# Antibody Fv design against a Streptomycetaceae nuclear transport factor 2 family protein

Target, a nuclear transport factor 2 family protein: MTFTPVQVVERLRAAMEVKDRAAFVDEFAADGVYELPFSLAGAPSRFEGIDAIRALLVRDSPMSNVMEFHRVSAQVHQSTDPETVTVEFTVEGKNTTSGEPFSFLSSVGVIRVVDGRIKHYRDYPSVLRGAQVAGMLKPYAESLAK

Starting Fv, with heavy chain (HC) and light chain (LC) each numbered sequentially: VH: QVQLTESGPGLVAPSQSLSITCTVSGFSLKDYKVHWVRQPPGKGLEWLVVIDENDNKNYNSALKSRLSISKDNSKSQVFLKMNSLQTDDTAMYYCARSKAFNYWGQGTTLTVSS VL: DIELTQSPATLSVTPGDSVSLSCRASQSVRKLLHWYQQKSHESPRLLIKYASLLESGIPSRFSGSGSGTDFTLSINSVETEDFGMYFCQQSGGDPRTFGGGTKLEIK

The predicted pose of the binder on its target:
């Protein structure tokens, strides 16, 4: 059975909700590409092949470690290309350090799926809102000023 | 292609120690958790222990005093040691990958008998 | 420990029948519940992860549902290769635990 793009997004949503980063990466084709088009100039923005993608995404992050996820929801938009969808992911949960709840649009993704695997994922994360929710907006802003 | 393969001694006397190895291929131990699970003959499955991507370990509390787990990322091997074996430790021993055990080895049989 | 109770213990059916297998947890595991098939002298095979996500390569006649404490594995139109043991397993609390299993056998 070959998963459709919408079905692949549901699999991504579920993996995000339980923070199973390995399951998230396993949805990529071996030659898949992950991009961060809104990266600052000079920062890495394109990761080719599942090994590079795994090295990037499976690692713990300071922001993610203080966010407890309770629900991830996905709004999916079908493109005119049947292989491509756009998704808006919303994350609900709480900051484990402050105890404060959060609910925010965490990212937009443009995802092309071929033969049930992700061939191309352009990821547009809400970096400032994520930093704010994690209580790390000030150190993040300071790092950008350098 | 993802593979896990267990190897062990087969037959061990009571009170001795078990040492079994899970050799993996098709993935890196830096990226995935590996679990040990056992199944006594004709019985259900019992989870033993996990070692995660960052070398953190979590043991089944009923067996914690007798178990240790380690790994060697460069050799793609995970090691399970169990001390003070008794006859009721006779079982098939499996290693398995990830949070939902999507890949399992074929298992290695341990018989604890005099 | 979180106890998983599977019912029925044995389910006798004719190929072509549709069946449901139950798994009940002693406390909430949210959606962190997985289903495995095990045939004689074989390793377990993951069917459903996170309550409802079909594993790649598993036939679409298998489906899962539930959240919290009550979970169901459904098989639409049982085929002869489906006979064997079925186990649920939770990863919502430590230690991870398995249910006692349901044997699916030919009538």
């Amino acid at each position: 059975m070959t998963f459709t793009p919408v079905q692949v997004v549901e699999r991504l949503r579920a993996a995000m909700e339980v923070k199973d980063r390995a399951a998230f990466v396993d949805e990529f084709a071996a030659d898949g590409v992950y991009e961060l088009p809104f990266s600052l100039a000079g920062a890495p923005s394109r990761f080719e092949g599942i090994d590079a993608i795994r090295a990037l995404l499976v690692r713990d992050s300071p922001m993610s470690n203080v966010m407890e996820f309770h629900r991830v929801s996905a709004q999916v938009h079908q493109s005119t290309d049947p292989e491509t969808v756009t998704v808006e992911f919303t994350v609900e949960g709480k900051n484990t350090t402050s105890g404060e709840p959060f609910s925010f649009l965490s990212s937009v993704g443009v995802i092309r799926v071929v033969d049930g695997r992700i061939k191309h994922y352009r990821d547009y994360p809400s970096v400032l809102r994520g930093a704010q929710v994690a209580g790390m907006l000030k150190p993040y802003a300071e790092s950008l000023a350098k | 292609q993802v593979q896990l393969t267990e190897s062990g001694p087969g037959l061990v006397a009571p009170s001795q120690s078990l040492s079994i190895t899970c050799t993996v291929s098709g993935f890196s131990l830096k990226d995935y958790k590996v679990h040990w699970v056992r199944q006594p003959p004709g019985k259900g499955l019992e989870w033993l222990v996990v070692i995660d991507e960052n070398d953190n370990k979590n043991y089944n509390s009923a067996l914690k005093s007798r178990l240790s787990i380690s790994k060697d990322n460069s050799k793609s091997q995970v090691f399970l040691k169990m001390n003070s074996l008794q006859t009721d430790d006779t079982a098939m021993y499996y290693c398995a990958r990830s949070k939902a055990f999507n890949y399992w080895g074929q298992g290695t049989t341990l018989t604890v008998s005099s | 420990d979180i106890e998983l109770t599977q019912s029925p213990a044995t389910l006798s059916v004719t190929p072509g029948d549709s069946v449901s297998l139950s798994c009940r947890a002693s406390q909430s595991v949210r959606k962190l519940l997985h289903w495995y098939q095990q045939k004689s002298h074989e390793s377990p095979r993951l069917l459903i992860k996170y309550a409802s996500l079909l594993e790649s390569g598993i036939p679409s006649r298998f489906s899962g549902s539930g959240s919290g404490t009550d979970f169901t594995l459904s098989i639409n139109s049982v085929e002869t290769e489906d006979f064997g043991m079925y186990f649920c397993q939770q990863s919502g609390g430590d230690p991870r635990t398995f249910g006692g299993g349901t044997k699916l056998e030919i009538k």

Nothing here has been measured; all structures and effects on binding are a model's predictions.

## HC D31R

HC D31, in CDR-H1, rests against target R54. Replacing it with arginine is predicted to be very harmful. The mutant has no reliable bound pose, plausibly because the mutation puts a positive charge beside a target arginine.

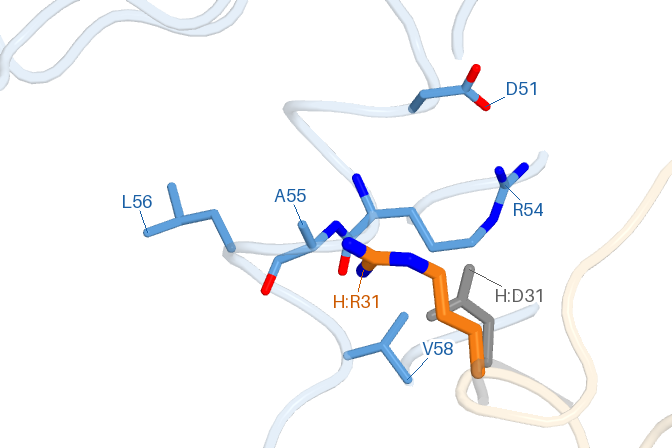
HC D31R laid onto the parent's pose, with the old side chain in gray, the new one in orange and target D51, R54, A55, L56 and V58 in blue. Dashes in these pictures mark polar contacts in a single prediction; some don't hold up in repeat predictions, and the text doesn't count them.

## LC E55W

LC E55, in CDR-L2, only grazes target R11. The predicted effect of tryptophan here is strongly negative, and the Fv cannot be placed with confidence. The glutamate may help offset the charge of target R11, which also lies near LC K49, or the indole may be too large.

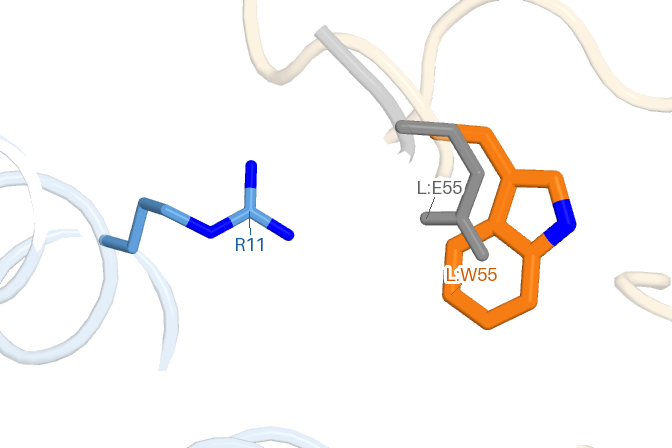
LC E55W beside target R11.

## HC N102H

This mutation puts histidine in place of HC N102, a CDR-H3 residue in marginal contact with target D26. It is predicted to be very harmful. No dependable pose emerges, and so faint an original contact does not explain the size of the loss.

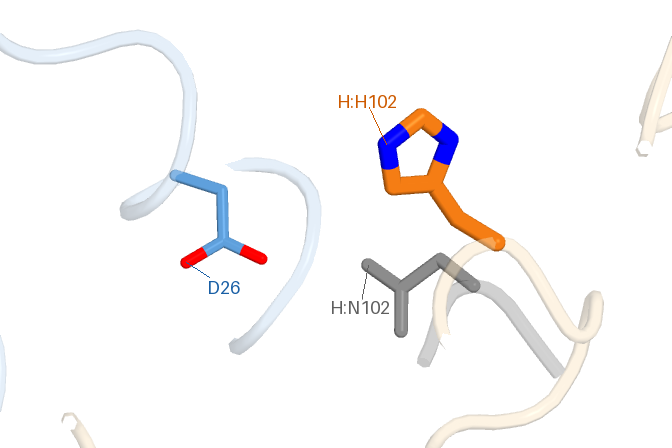
HC N102H with target D26.

## LC D94F

LC D94, in CDR-L3, has no consistent contact with the target. Changing it to phenylalanine has a negative predicted effect and leaves the binding mode uncertain. The contacts offer no explanation, though an effect on the loop's shape is possible.

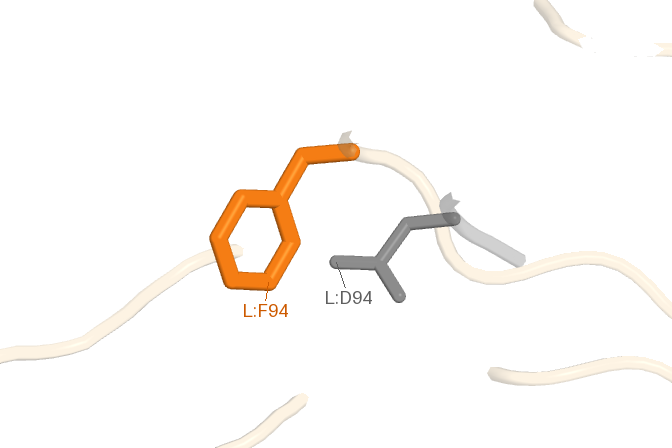
LC D94F, with no target residue near enough to draw.

## HC K99R

In CDR-H3, HC K99 hydrogen-bonds to the backbone of target V18 and lies against target D20. Arginine in its place is predicted to be harmful, with no well-defined complex. The charge is unchanged, so the larger, flat guanidinium group may be a poor fit.

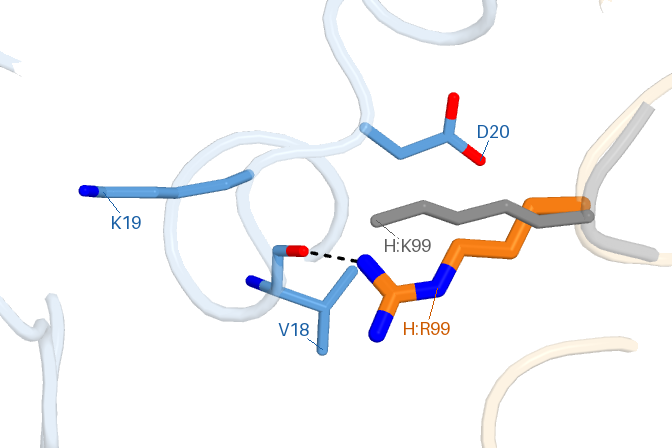
HC K99R near target V18, K19 and D20.

## HC D31E

Glutamate lengthens HC D31, the neighbor of target R54, by one carbon. The mutation is predicted to be harmless but brings no gain, so it is not kept. HC E31 still meets target R54, and elsewhere LC R30 gains a hydrogen bond to the backbone of target F69. Keeping both charge and contact probably makes the two acids interchangeable.

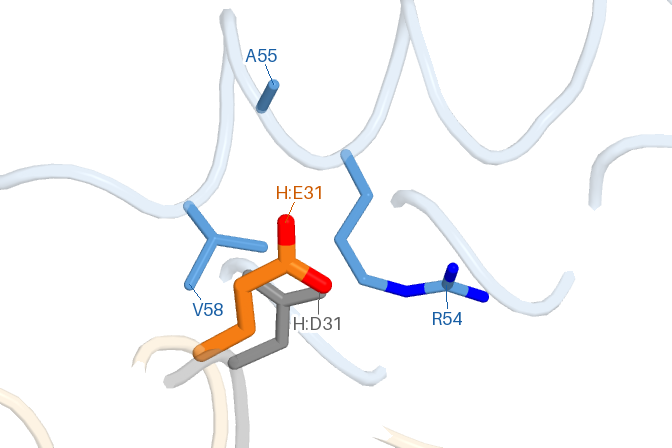
HC D31E with target R54, A55 and V58.

## HC R97G

HC R97, in CDR-H3, forms a salt bridge with target D26. The predicted effect of mutating it to glycine is negative, and the model finds no convincing pose. Loss of the ion pair is the likely cause, perhaps compounded by a more flexible loop.

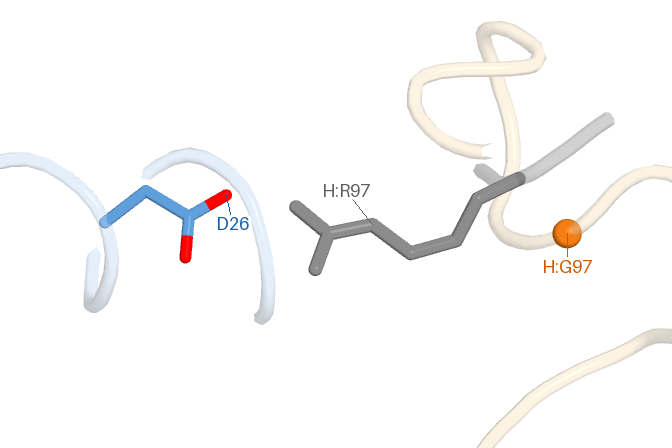
HC R97G opposite target D26.

## LC K31Y

Tyrosine replaces LC K31, a CDR-L1 residue with no stable target partner. This is predicted to be very harmful, and the pose becomes unreliable. No lost contact accounts for it, though a rigid ring may be hard to accommodate here.

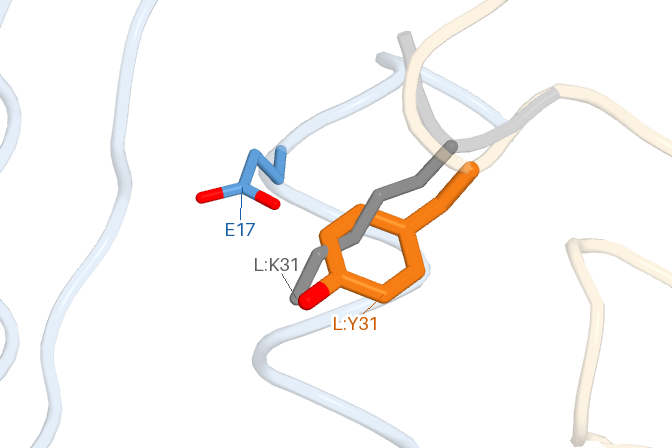
LC K31Y near target E17.

## HC N54L

HC N54, in CDR-H2, just brushes target D60. With leucine there, the predicted effect is negative and the bound arrangement is unresolved. A possible reason is that leucine offers the nearby carboxylate no hydrogen-bond donor, whereas an amide does.

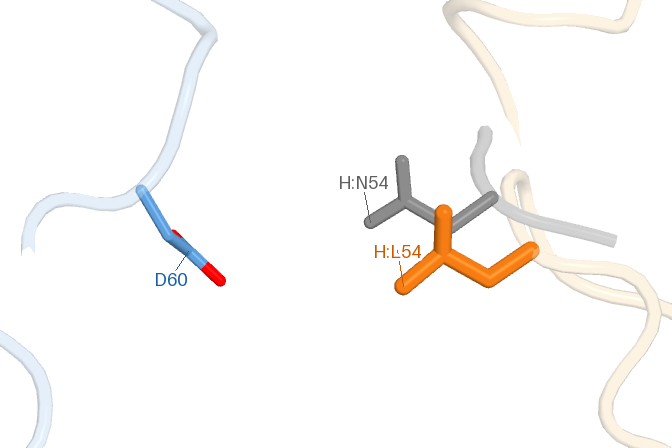
HC N54L beside target D60.

## HC D31N

This mutant turns HC D31, which contacts target R54, into its neutral amide. The change is predicted to be harmful. HC N31 retains that contact, which suggests that it gives up charge attraction and adds nothing in exchange.

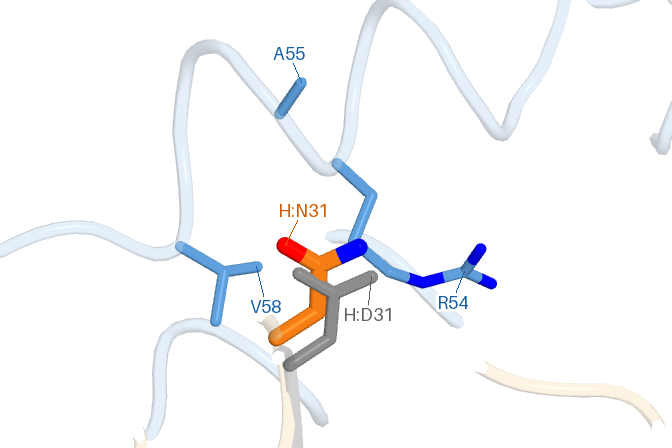
HC D31N with target R54, A55 and V58.

## LC Y50M

LC Y50, in CDR-L2, sits against target V18 and D20 and hydrogen-bonds to the latter. Methionine has a strongly negative predicted effect, leaving no trustworthy pose. Both the ring and its hydroxyl may matter, but this mutant removes them together. The parent sequence is still the starting Fv.

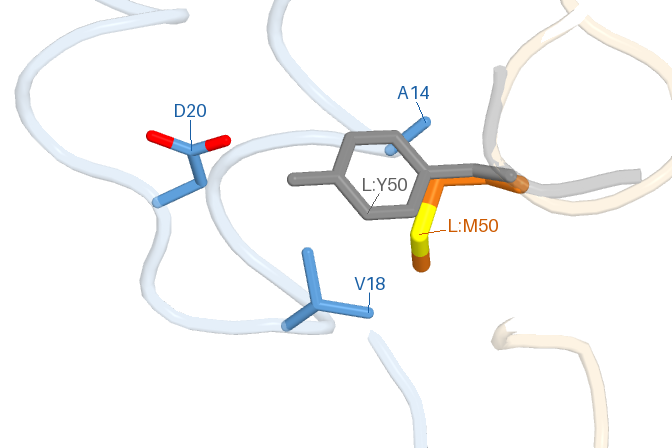
LC Y50M laid onto the parent's pose, with target A14, V18 and D20.

## HC D31Y

Here HC D31, whose partner is target R54, becomes tyrosine. The mutation is predicted to be very helpful, and this mutant becomes the parent sequence. HC Y31 keeps the contact with target R54 and extends over A55 and V58. The broader packing appears to outweigh the lost negative charge, a compensation that asparagine lacks, while avoiding the likely repulsion of arginine.

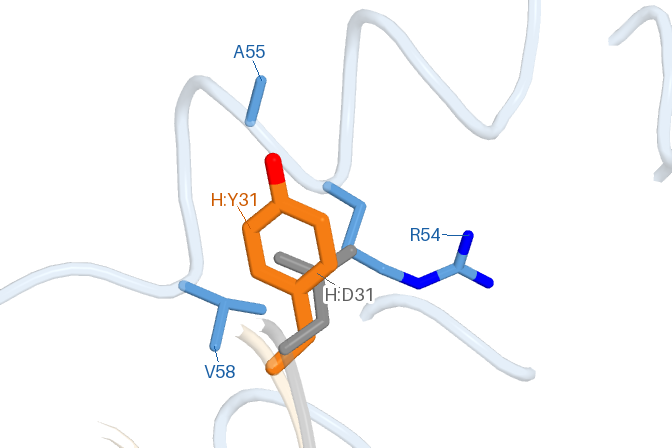
HC D31Y with target R54, A55 and V58.

## HC Y32N

In the new parent sequence, the adjacent CDR-H1 residue HC Y32 touches target A22, D26 and R54, with a hydrogen bond to D26. Asparagine at this position is predicted to be very harmful. The model no longer settles on a pose, probably because the short amide cannot span the surface that the ring covers.

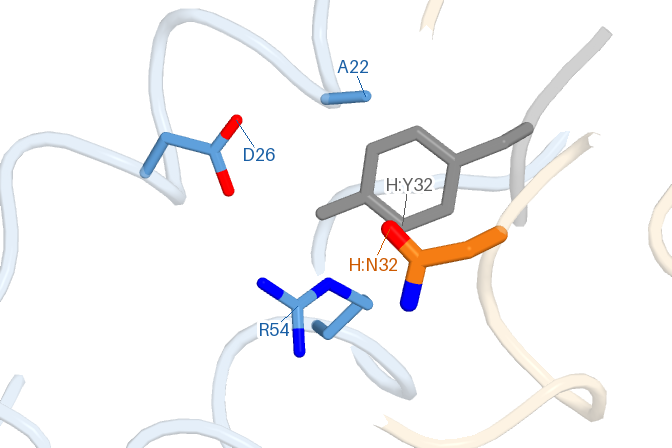
HC Y32N among target A22, D26 and R54.

## LC S56Y

LC S56, in CDR-L2, hydrogen-bonds to target R117. The predicted effect of tyrosine is positive, and the mutation joins HC D31Y in the parent sequence. LC Y56 trades the serine's bond for packing against target F3 and R117 and a hydrogen bond to the backbone of target G116. The gain likely comes from covering more surface while still giving a hydroxyl a partner.

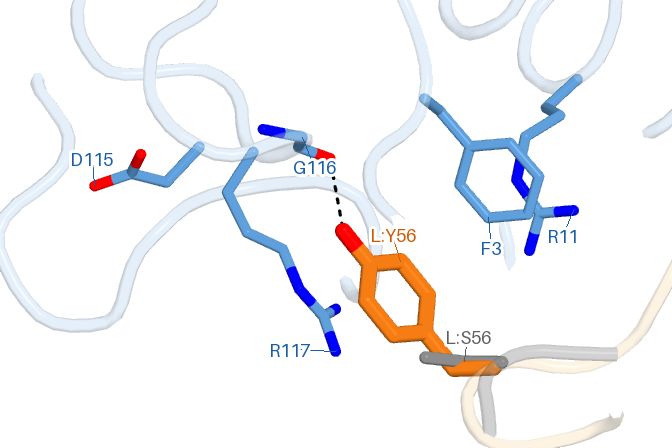
LC S56Y with target F3, R11, D115, G116 and R117.

## HC K99L

Leucine replaces HC K99, which in this parent sequence hydrogen-bonds to the backbone of target V18. It is predicted to be harmless, without improving the design, and is not carried forward. HC L99 only skims target V18 and D20, while LC Y50 picks up contact with target A14. The lysine's charge and hydrogen bond therefore seem dispensable, consistent with arginine's problem being size or shape.

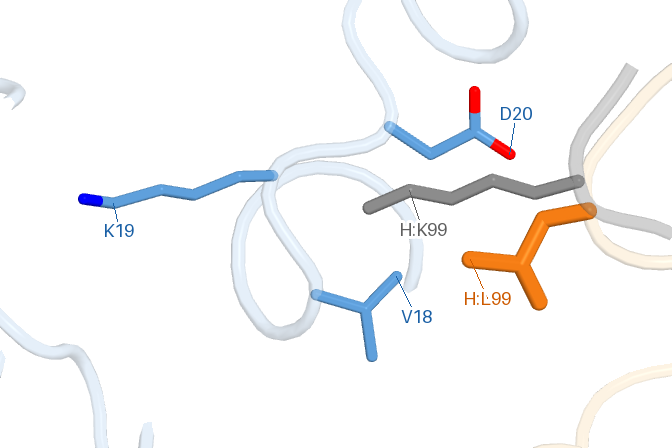
HC K99L near target V18, K19 and D20.

## LC L53I

LC L53, in CDR-L2, lies against target R11 and A14. Its isomer isoleucine is predicted to be helpful and enters the parent sequence. LC I53 keeps both contacts and adds target E10. Elsewhere, framework residue LC S60 meets target M1, and HC N54 loses a hydrogen bond that it made to target D60 in the preceding parent. Branching nearer the backbone may fit this target helix better, although the distant changes suggest that a small shift of the Fv could contribute.

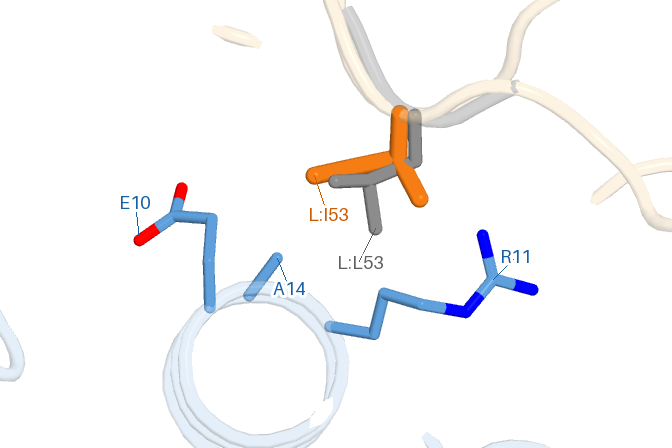
LC L53I with target E10, R11 and A14.

## LC K31Q

LC K31, still without a lasting target contact, becomes glutamine. The predicted effect is neutral, and the parent sequence stays as it is. LC Q31 hydrogen-bonds to target E17 and touches target V18, and HC N54 regains its bond to target D60. The flexible amide seems easier to accommodate than tyrosine, but the new hydrogen bonds may do little more than replace bonds to water.

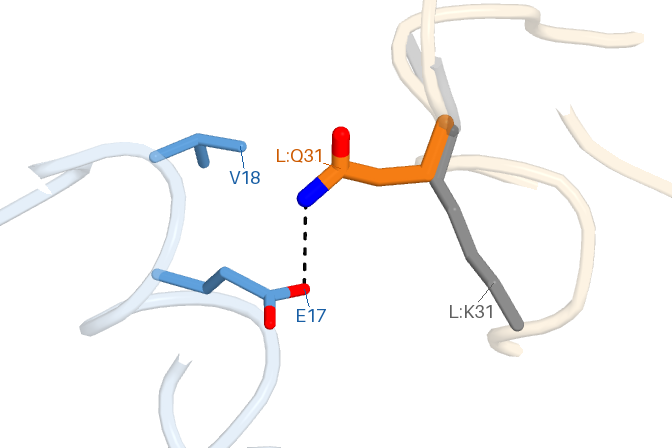
LC K31Q beside target E17 and V18.

## HC D31Y with LC L53I and LC S56Y

The best design carries these three mutations and is predicted to be far better than the starting Fv, with a confidently modelled interface.

Final sequence: VH: QVQLTESGPGLVAPSQSLSITCTVSGFSLKYYKVHWVRQPPGKGLEWLVVIDENDNKNYNSALKSRLSISKDNSKSQVFLKMNSLQTDDTAMYYCARSKAFNYWGQGTTLTVSS VL: DIELTQSPATLSVTPGDSVSLSCRASQSVRKLLHWYQQKSHESPRLLIKYASILEYGIPSRFSGSGSGTDFTLSINSVETEDFGMYFCQQSGGDPRTFGGGTKLEIK

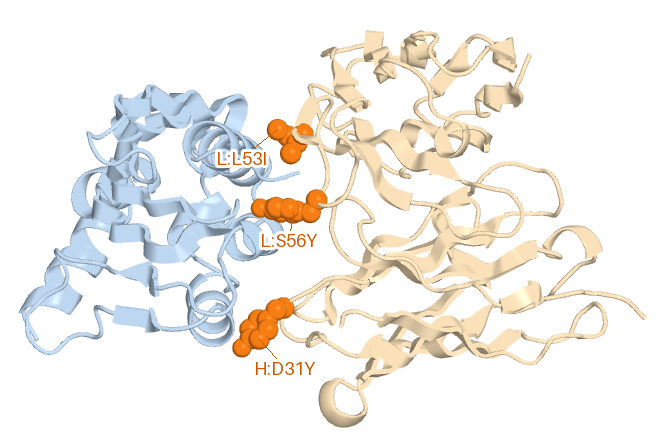
The final complex, with the target in pale blue, the Fv in pale orange and the side chains from HC D31Y, LC L53I and LC S56Y as orange spheres.

On the heavy chain, the predictions favor tyrosines at HC 31 and 32. The first covers target R54, A55 and V58, and the second spans target A22, D26 and R54. Target D26 is well served by a hydrogen bond from HC Y32 together with the salt bridge from HC R97. HC 99 accepts either lysine or leucine.

On the light chain, CDR-L2 carries most of the modelled interface. The predictions favor tyrosine at LC 50 against target V18 and D20, and isoleucine at LC 53 along target E10, R11 and A14. They also favor tyrosine at LC 56, which in the final complex touches target F3, R11, E27 and R117 and hydrogen-bonds to E27 and the G116 backbone. LC L32 and L54, neither of them varied, add contacts with target V18 and with target M1, F3 and R11, respectively.

The predictions argue against arginine or asparagine at HC 31, arginine at HC 99, and giving up HC Y32, HC R97 or LC Y50. They also disfavor the aromatic or hydrophobic replacements tried at polar positions with little or no initial contact: LC 31, 55 and 94, and HC 54 and 102. Every predicted gain comes from a position that already engages the target, with a new side chain that extends its packing.